Client: The target is archaeal signal recognition particle 19 kDa protein: MVVWPSNIDSTKSRSEGRKISLKDSVKSPKPKELIEAAKELGILISVEEKSYPSNWWQEKTRIIVLKSKRKIELLKELASKIKEIRMRKRQ
The starting nanobody is: QVQLVESGGGLVQAGGSLRLSCAASGRTDLILAIGWFRQAQGKEREFVATINLVNGSTYYTNSVKGRFTISRDDATNTVYLQMNSLKPEDTAIYYCAASSTALPELFHRPEGYKYWGQGTQVTVSS

Backbone model:
């Protein structure tokens, strides 16, 4: 299952790629946070960088995760894990 | 994006020990596994050992099991290969390699690794 940071980003509209409600989303998730969250959940399979030849400035990181449950439920868990990681790092 | 630097190679007598280091820098968030390969003169590069950085699992080729140990230090982004009971057959250039996938079926194949170090020579004399 492919996951982009935008899929769980509360600053993005659904047309911009958000796949879960604003309540369940996280503000401006970074690629490193998404990678760390997927590692902690034990579902991270691979990390991919997409670069577009005509739009090199739009290089983006996405992850591939194990689809152990429905996509929406996994996205909610990833967002929740990022919130948890952010809380721990503030200590 | 990712740079890997090996160190710790050298000349050692059979039965001796060496510890190789692989220091990673750059986009280390892209690295999900680090492996060691070796290439003896006139031969193809062969798998030695890999550590899965996601779950900590380790994998070894049969000829090194019980003699070699792969480990990591996450604080320094460094992976180690402890080589004990060295044999002349272990003589090779040792390369560390990094993968952006954690699929075990790819760990023994050089094609599963996107980033490679320059190599360090290990010579085991009889």
């Amino acid at each position: 299952m492919v996951v982009w940071p935008s899929n769980i980003d509360s600053t993005k509209s659904r047309s911009e790629g958000r796949k879960i409600s604003l309540k369940d989303s996280v503000k401006s998730p970074k690629p490193k946070e998404l990678i760390e969250a997927a590692k902690e959940l034990g579902i991270l399979i691979s990390v991919e960088e997409k670069s577009y030849p005509s739009n090199w400035w739009q290089e983006k990181t996405r992850i591939i995760v194990l689809k152990s449950k429905r996509k929406i439920e996994l996205l909610k868990e990833l967002a929740s894990k990022i919130k948890e990681i952010r809380m721990r790092k503030r200590q | 994006q990712v740079q890997l630097v090996e160190s710790g190679g050298g000349l050692v007598q059979a039965g001796g020990s060496l510890r190789l280091s692989c220091a990673a820098s750059g986009r280390t968030d892209l690295i999900l596994a680090i492996g060691w390969f070796r290439q003896a003169q006139g031969k193809e590069r062969e798998f030695v050992a890999t550590i899965n950085l996601v779950n900590g699992s380790t994998y070894y080729t049969n000829s090194v099991k019980g003699r070699f140990t792969i480990s990591r230090d996450d604080a320094t982004n460094t992976v180690y290969l402890q080589m004990n009971s060295l044999k002349p057959e272990d003589t090779a250039i040792y390369y560390c390699a990094a993968s952006s996938t954690a699929l075990p079926e790819l760990f023994h194949r050089p094609e599963g690794y996107k980033y490679w170090g320059q190599g360090t020579q290990v010579t085991v004399s009889s």
Where do they meet?

Consultant: Along a target strand, Ile45 to Glu49, and a neighbouring helix bearing Lys32 and Ile35. Numbering the nanobody sequentially, CDR3 residues 100 to 102 hydrogen-bond to the strand's backbone, and Leu103 rests on target Ile45. In CDR1, Asp29 lies against the helix, Leu30 and Leu32 against the strand, and Arg27 forms a salt bridge with target Glu49. All structures and effects here come from a prediction model, and real binding may differ.

Client: What does Leu30→Arg do in CDR1?

Consultant: The predicted effect is strongly negative. Leucine lies against target Glu49, and although arginine could in principle pair with that acid, the mutant has no reliable docking position. The contacts don't explain why.

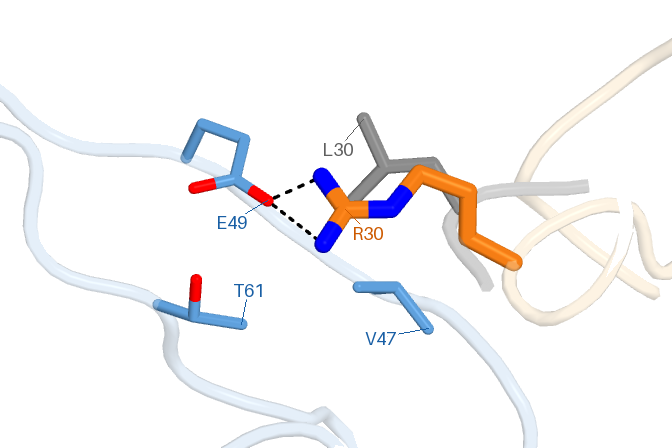
Leu30→Arg near target Val47, Glu49 and Thr61, with the old side chain gray, the new one orange and target residues blue. In every panel, a dashed line is a polar contact in that particular model; the text follows the consensus of the predictions, so the two can differ.

Client: And Leu30→Ile together with Leu103→Ser in CDR3?

Consultant: Predicted affinity is essentially unchanged. Isoleucine keeps the contact with target Glu49 and adds Val47, while the small serine only grazes target Ile45, which leucine covered. A gain may offset a loss, or neither may matter much.

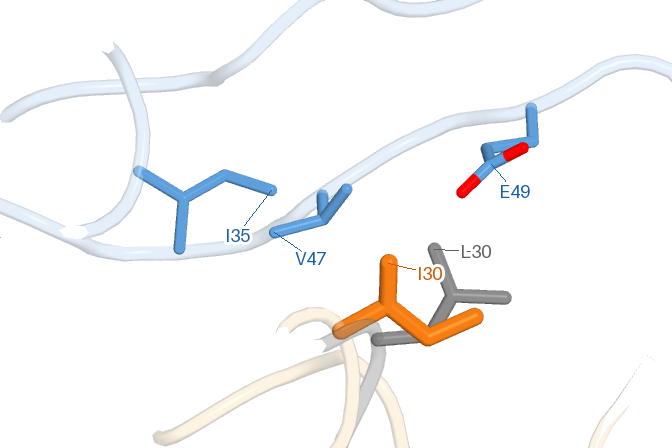
Leu30→Ile with target Ile35, Val47 and Glu49.

Client: What about Leu30→Pro?

Consultant: This mutant comes out far behind in the prediction. The leucine contact with target Glu49 gives way to no dependable complex at all. Proline restricts the backbone and lacks an amide hydrogen, so it may distort CDR1.

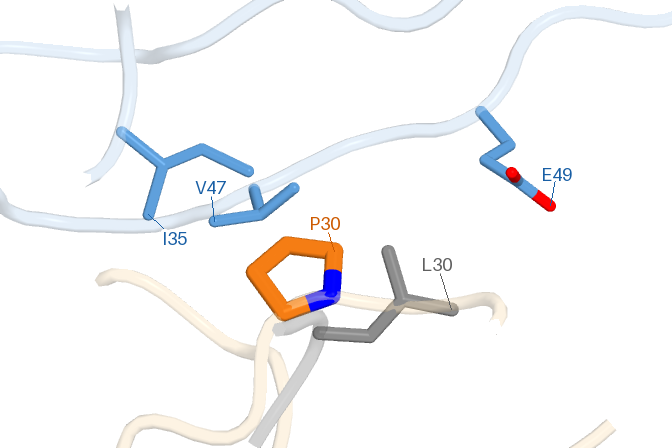
Leu30→Pro, overlaid on the earlier pose, with target Ile35, Val47 and Glu49.

Client: How does Leu32→Tyr fare, also in CDR1?

Consultant: The modelled interface deteriorates sharply. The nanobody's leucine nestles against target Leu44, Ser46 and Val47, whereas the tyrosine mutant finds no convincing placement. A large, rigid ring probably fits poorly so close to the strand.

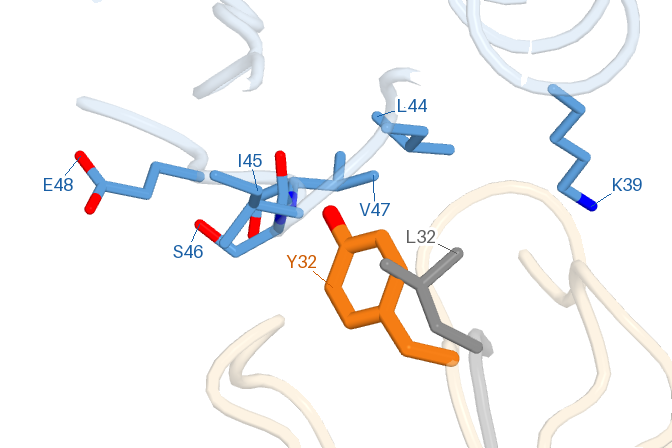
Leu32→Tyr, overlaid on the earlier pose, with target Lys39 and Leu44 through Glu48.

Client: What happens with Ala102→Ile in CDR3?

Consultant: Predicted affinity increases greatly, and this becomes the running best. Alanine offers a backbone hydrogen bond to target Ile45. Isoleucine keeps it and also packs against that residue, while the nanobody's Thr101 gains a hydrogen bond to target Ser46. A branched hydrophobic side chain favors an extended backbone, so it plausibly steadies the pairing while burying nonpolar surface.

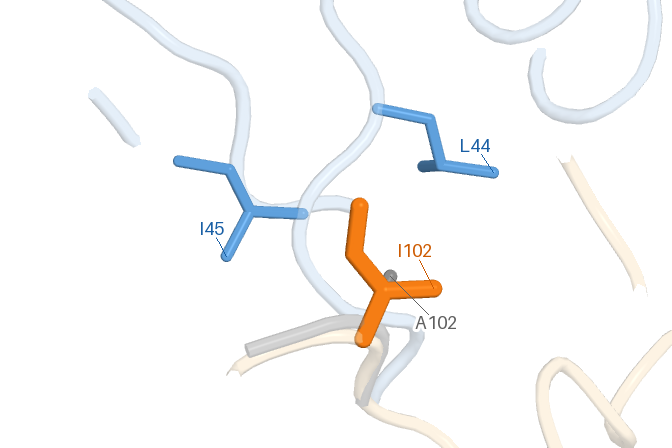
Ala102→Ile with target Leu44 and Ile45.

Client: And next door, Leu103→Gly?

Consultant: It falls far behind the running best in the prediction. Packing on target Ile45 disappears, as does Thr101's hydrogen bond to that residue's backbone, though the nanobody's Ser100 gains a bond to target Ser46. Since serine was tolerated at 103 in a double mutant, glycine's flexibility may matter as well as the lost packing.

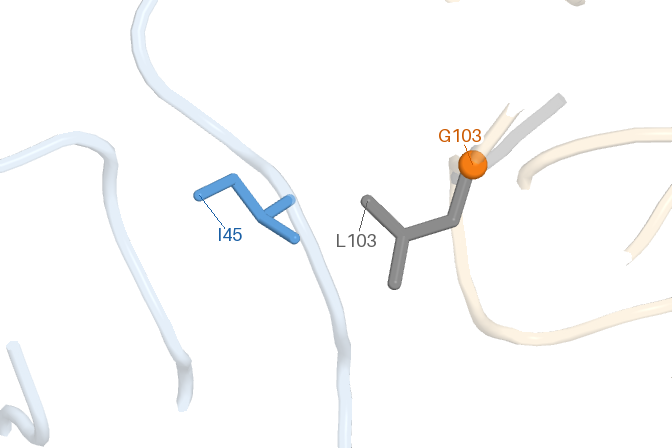
Leu103→Gly with target Ile45.

Client: What does Asp29→Trp do in CDR1?

Consultant: The predicted effect is neutral, so it is not kept. Aspartate touches target Lys32, while the broad indole spreads over Pro31, Lys32, Ile35 and Thr61. Touching more of the target brings no evident benefit here.

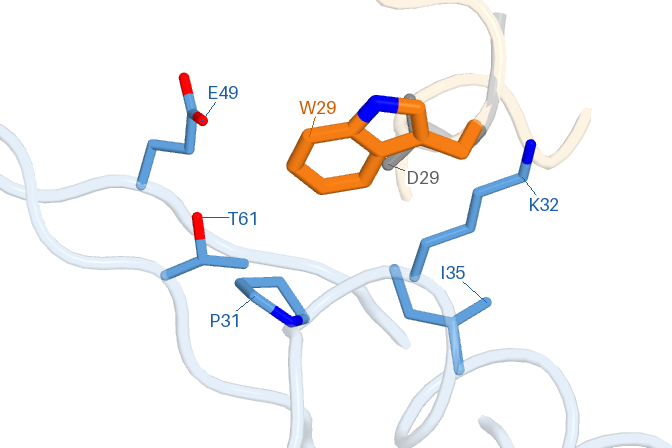
Asp29→Trp with target Pro31, Lys32, Ile35, Glu49 and Thr61.

Client: How about Val54→Leu in CDR2 with Ser100→Gln in CDR3?

Consultant: The modelled interface improves, and both substitutions enter the running best. Valine touches target Lys39, and the longer leucine also reaches the hydrophobic Leu44. Glutamine preserves serine's hydrogen bonds to the backbone of target Val47 and adds packing there.

Elsewhere, the nanobody's Lys114 replaces Arg27 as the salt-bridge partner of target Glu49, Asp29 gains a backbone hydrogen bond with target Lys39, and Leu32 loses touch with target Val47. The added packing may help, but this mutant cannot apportion the credit.

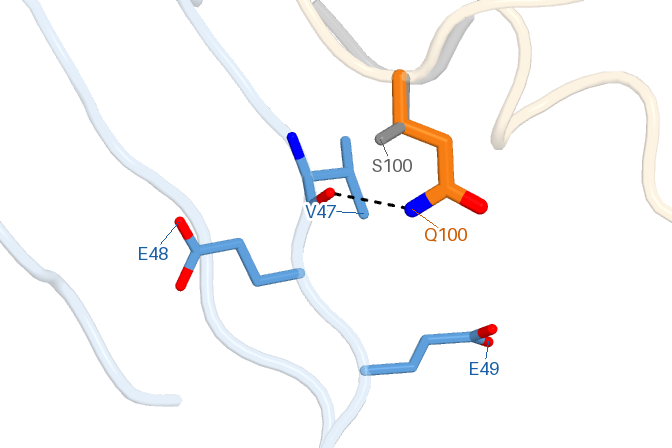
Ser100→Gln with target Val47, Glu48 and Glu49.

Client: And Asp29→Asn with Leu103→Tyr?

Consultant: Predicted affinity decreases. Asparagine retains the backbone hydrogen bond with target Lys39 but gives up the negative charge and the contact with target Lys32. Tyrosine still rests on target Ile45, yet the nanobody's Thr101 loses its bond to that residue's backbone. Either substitution could be responsible.

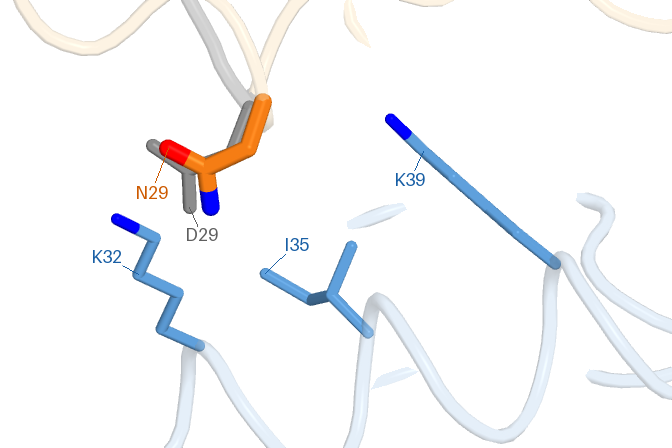
Asp29→Asn with target Lys32, Ile35 and Lys39.

Client: What about Glu111→Asp, further along CDR3?

Consultant: It comes out level in the prediction and is not adopted. Neither acid makes lasting contact with the target, which probably explains why shortening it matters little. A new hydrogen bond from framework Gln1 to target Glu49 brings no clear advantage.

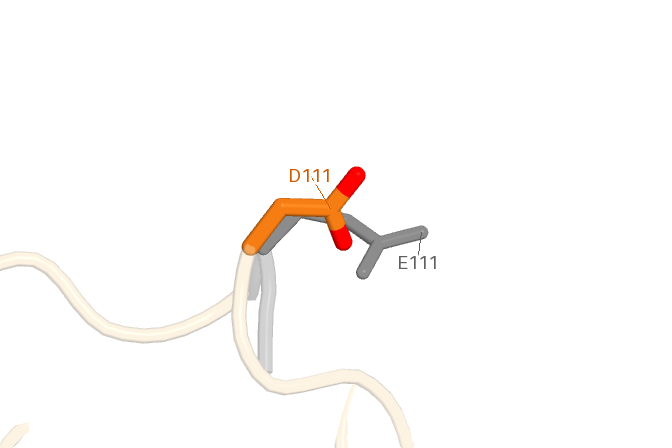
Glu111→Asp, with no target residue close enough to be drawn.

Client: Then Gln100→Leu?

Consultant: Predicted affinity holds steady, and glutamine stays. Leucine keeps the backbone pairing and the packing with target Val47 but loses the additional hydrogen bond to it. That suggests the side-chain amide is dispensable when the pairing and packing remain.

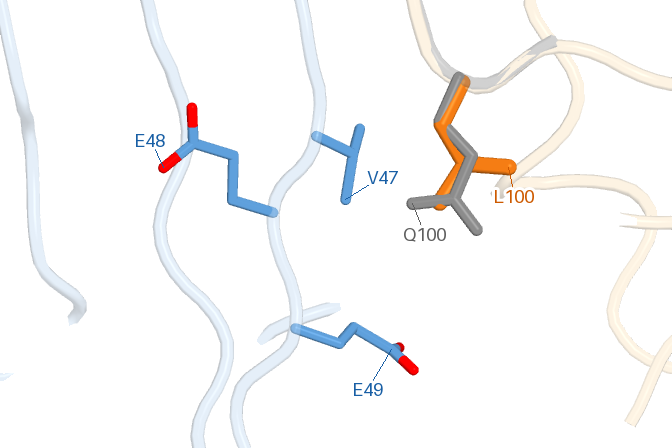
Gln100→Leu with target Val47, Glu48 and Glu49.

Client: What does Leu30→Pro do in the current running best?

Consultant: The predicted effect is again strongly negative. Leucine now only brushes target Ile35, Val47 and Glu49, yet with proline the complex has no trustworthy arrangement. With so little contact to lose, backbone strain is the likelier cause.

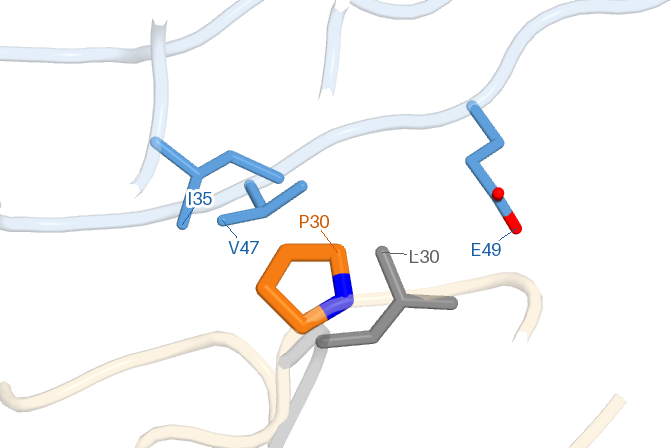
Leu30→Pro, superimposed on the earlier pose, with target Ile35, Val47 and Glu49.

Client: And Leu30→Ser?

Consultant: The modelled interface is about as good as before, so leucine remains. Serine trades leucine's light contacts for packing on target Val47, while the nanobody's Gln100 and Thr101 each lose a hydrogen bond to the strand's backbone. Position 30 apparently doesn't require a large hydrophobic side chain.

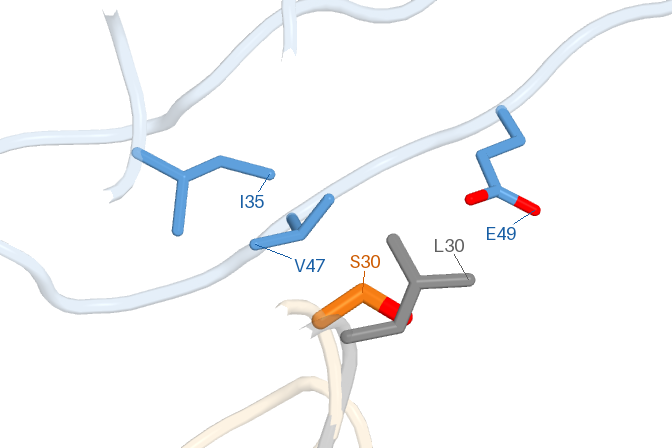
Leu30→Ser with target Ile35, Val47 and Glu49.

Client: What happens on reverting with Ile102→Ala?

Consultant: The mutant comes out behind in the prediction. The backbone bond to target Ile45 survives, but the packing goes. The nanobody's Thr101 also loses its bond to target Ile45 and its packing on Ser46, and the salt bridge from Lys114 to target Glu49 breaks. This supports the idea that isoleucine steadies the surrounding loop.

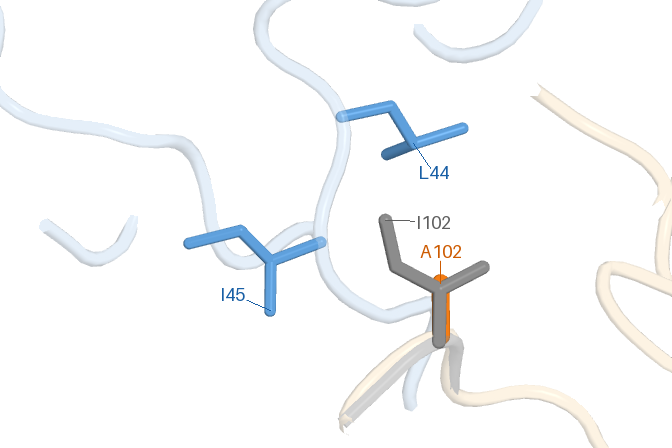
Ile102→Ala with target Leu44 and Ile45.

Client: How does Leu32→Trp with Leu103→Thr fare?

Consultant: Predicted affinity decreases steeply. The nanobody's Leu32 sat on target Leu44 and Ser46, and Leu103 on target Ile45, but the mutant cannot be placed with confidence. Crowding by tryptophan would match the tyrosine result at 32, although threonine may contribute.

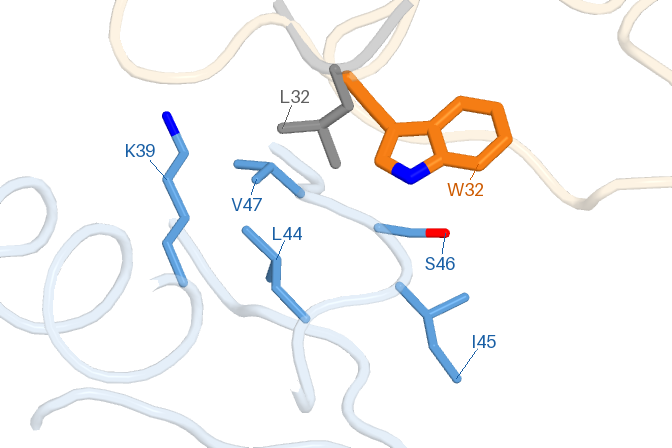
Leu32→Trp, overlaid on the earlier pose, with target Lys39 and Leu44 through Val47.

Client: And Asp29→Trp, now alongside Leu54 and Gln100?

Consultant: The predicted effect is positive, making this the running best. Like aspartate, tryptophan touches target Lys32 and keeps the backbone hydrogen bond with Lys39, while the nanobody's Arg27 regains its salt bridge to target Glu49. The indole may lie well along the lysine's hydrocarbon stem, or help position CDR1. Its earlier neutral result suggests that the benefit depends on the surrounding residues.

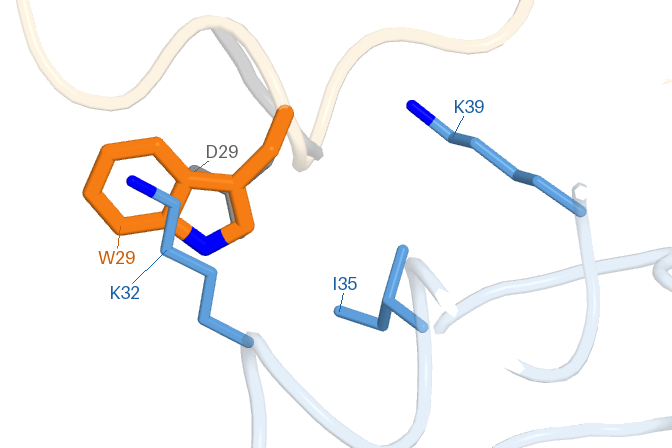
Asp29→Trp with target Lys32, Ile35 and Lys39.

Client: What about Trp29→Tyr with Leu32→Phe?

Consultant: The modelled interface deteriorates. Tyrosine touches target Lys32 and Ile35 but loses the backbone bond with Lys39. Phenylalanine keeps leucine's contacts with target Leu44 and Ser46 and adds Ile35, Lys39 and Val47. Meanwhile, the nanobody's Gln100 loses a hydrogen bond to target Val47, and Thr101 its packing on target Ser46. The ring at 32 may be nudging CDR3 aside, though the two substitutions cannot be separated.

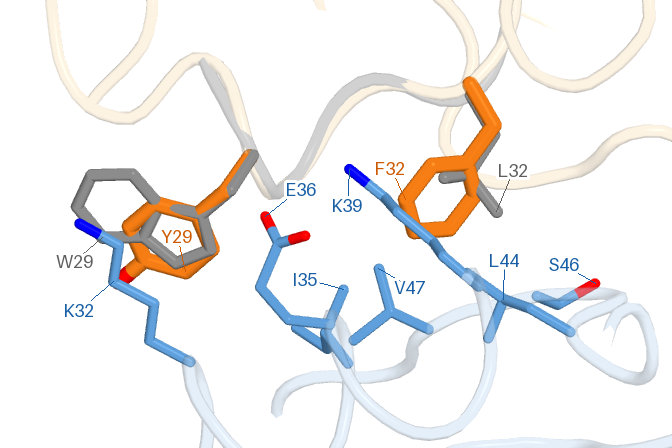
Trp29→Tyr and Leu32→Phe with target Lys32, Ile35, Glu36, Lys39, Leu44, Ser46 and Val47.

Client: And Leu54→Thr in CDR2?

Consultant: The predicted effect is negative. Leucine lies against target Lys39 and Leu44, whereas threonine holds on to neither. It is probably too short and polar for that patch of hydrocarbon.

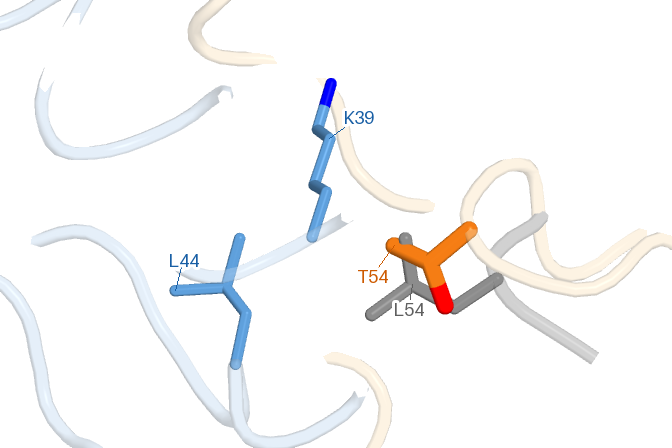
Leu54→Thr with target Lys39 and Leu44.

Client: What does Leu30→Lys do?

Consultant: It draws level in the prediction and is not retained. Lysine turns leucine's packing on target Glu49 into a salt bridge, but the nanobody's Arg27 loses its own, so this looks like an exchange of partners. Trp29 adds contact with target Ile35, and Gln100 a hydrogen bond to target Glu49, without net benefit. Positive charge alone therefore seems not to explain the earlier arginine result.

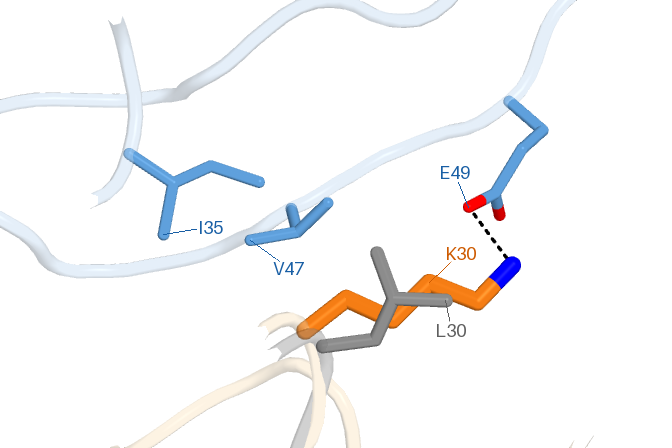
Leu30→Lys with target Ile35, Val47 and Glu49.

Client: Which design is best overall?

Consultant: The one carrying Asp29→Trp, Val54→Leu, Ser100→Gln and Ala102→Ile. It comes out far ahead of the start in the prediction, with a confidently modelled interface. Its sequence is: QVQLVESGGGLVQAGGSLRLSCAASGRTWLILAIGWFRQAQGKEREFVATINLLNGSTYYTNSVKGRFTISRDDATNTVYLQMNSLKPEDTAIYYCAASQTILPELFHRPEGYKYWGQGTQVTVSS

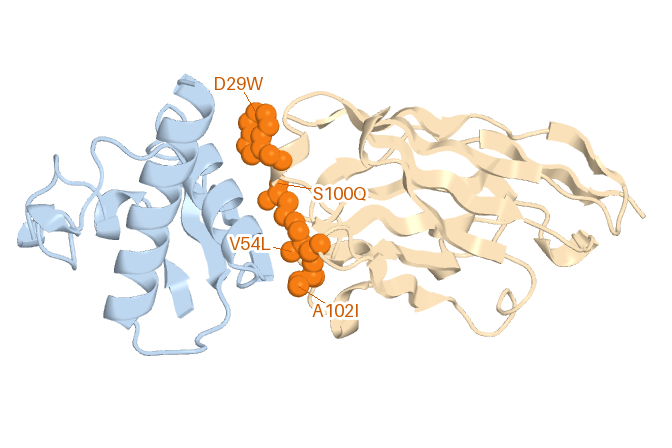
The whole final complex, with the target pale blue, the nanobody pale orange and side chains that differ from the start as orange spheres.

Client: So what does this target want from a binder?

Consultant: The predictions favor CDR3 backbone pairing with target Ile45 and Val47, reinforced by side-chain packing. Isoleucine at nanobody position 102 is the clearest gain. Around it, they favor glutamine or leucine at 100, Thr101 bonding to target Ser46, and leucine at 103 covering target Ile45.

Beside the strand, they favor leucine at nanobody position 32 and a hydrophobic side chain at 54 long enough to reach target Lys39 and Leu44. In that setting, tryptophan at 29 helps, lying against target Lys32. The nanobody's Arg27 and Lys114 pair with target Glu49, and offering another lysine adds nothing evident.

Position 30 accepts varied side chains, but the predictions argue against proline there, and against arginine in the starting design. They also disfavor glycine at 103, alanine at 102 and threonine at 54. Aromatic rings at 32 are best avoided too, with tyrosine the clearest case, since the others came paired with a second substitution.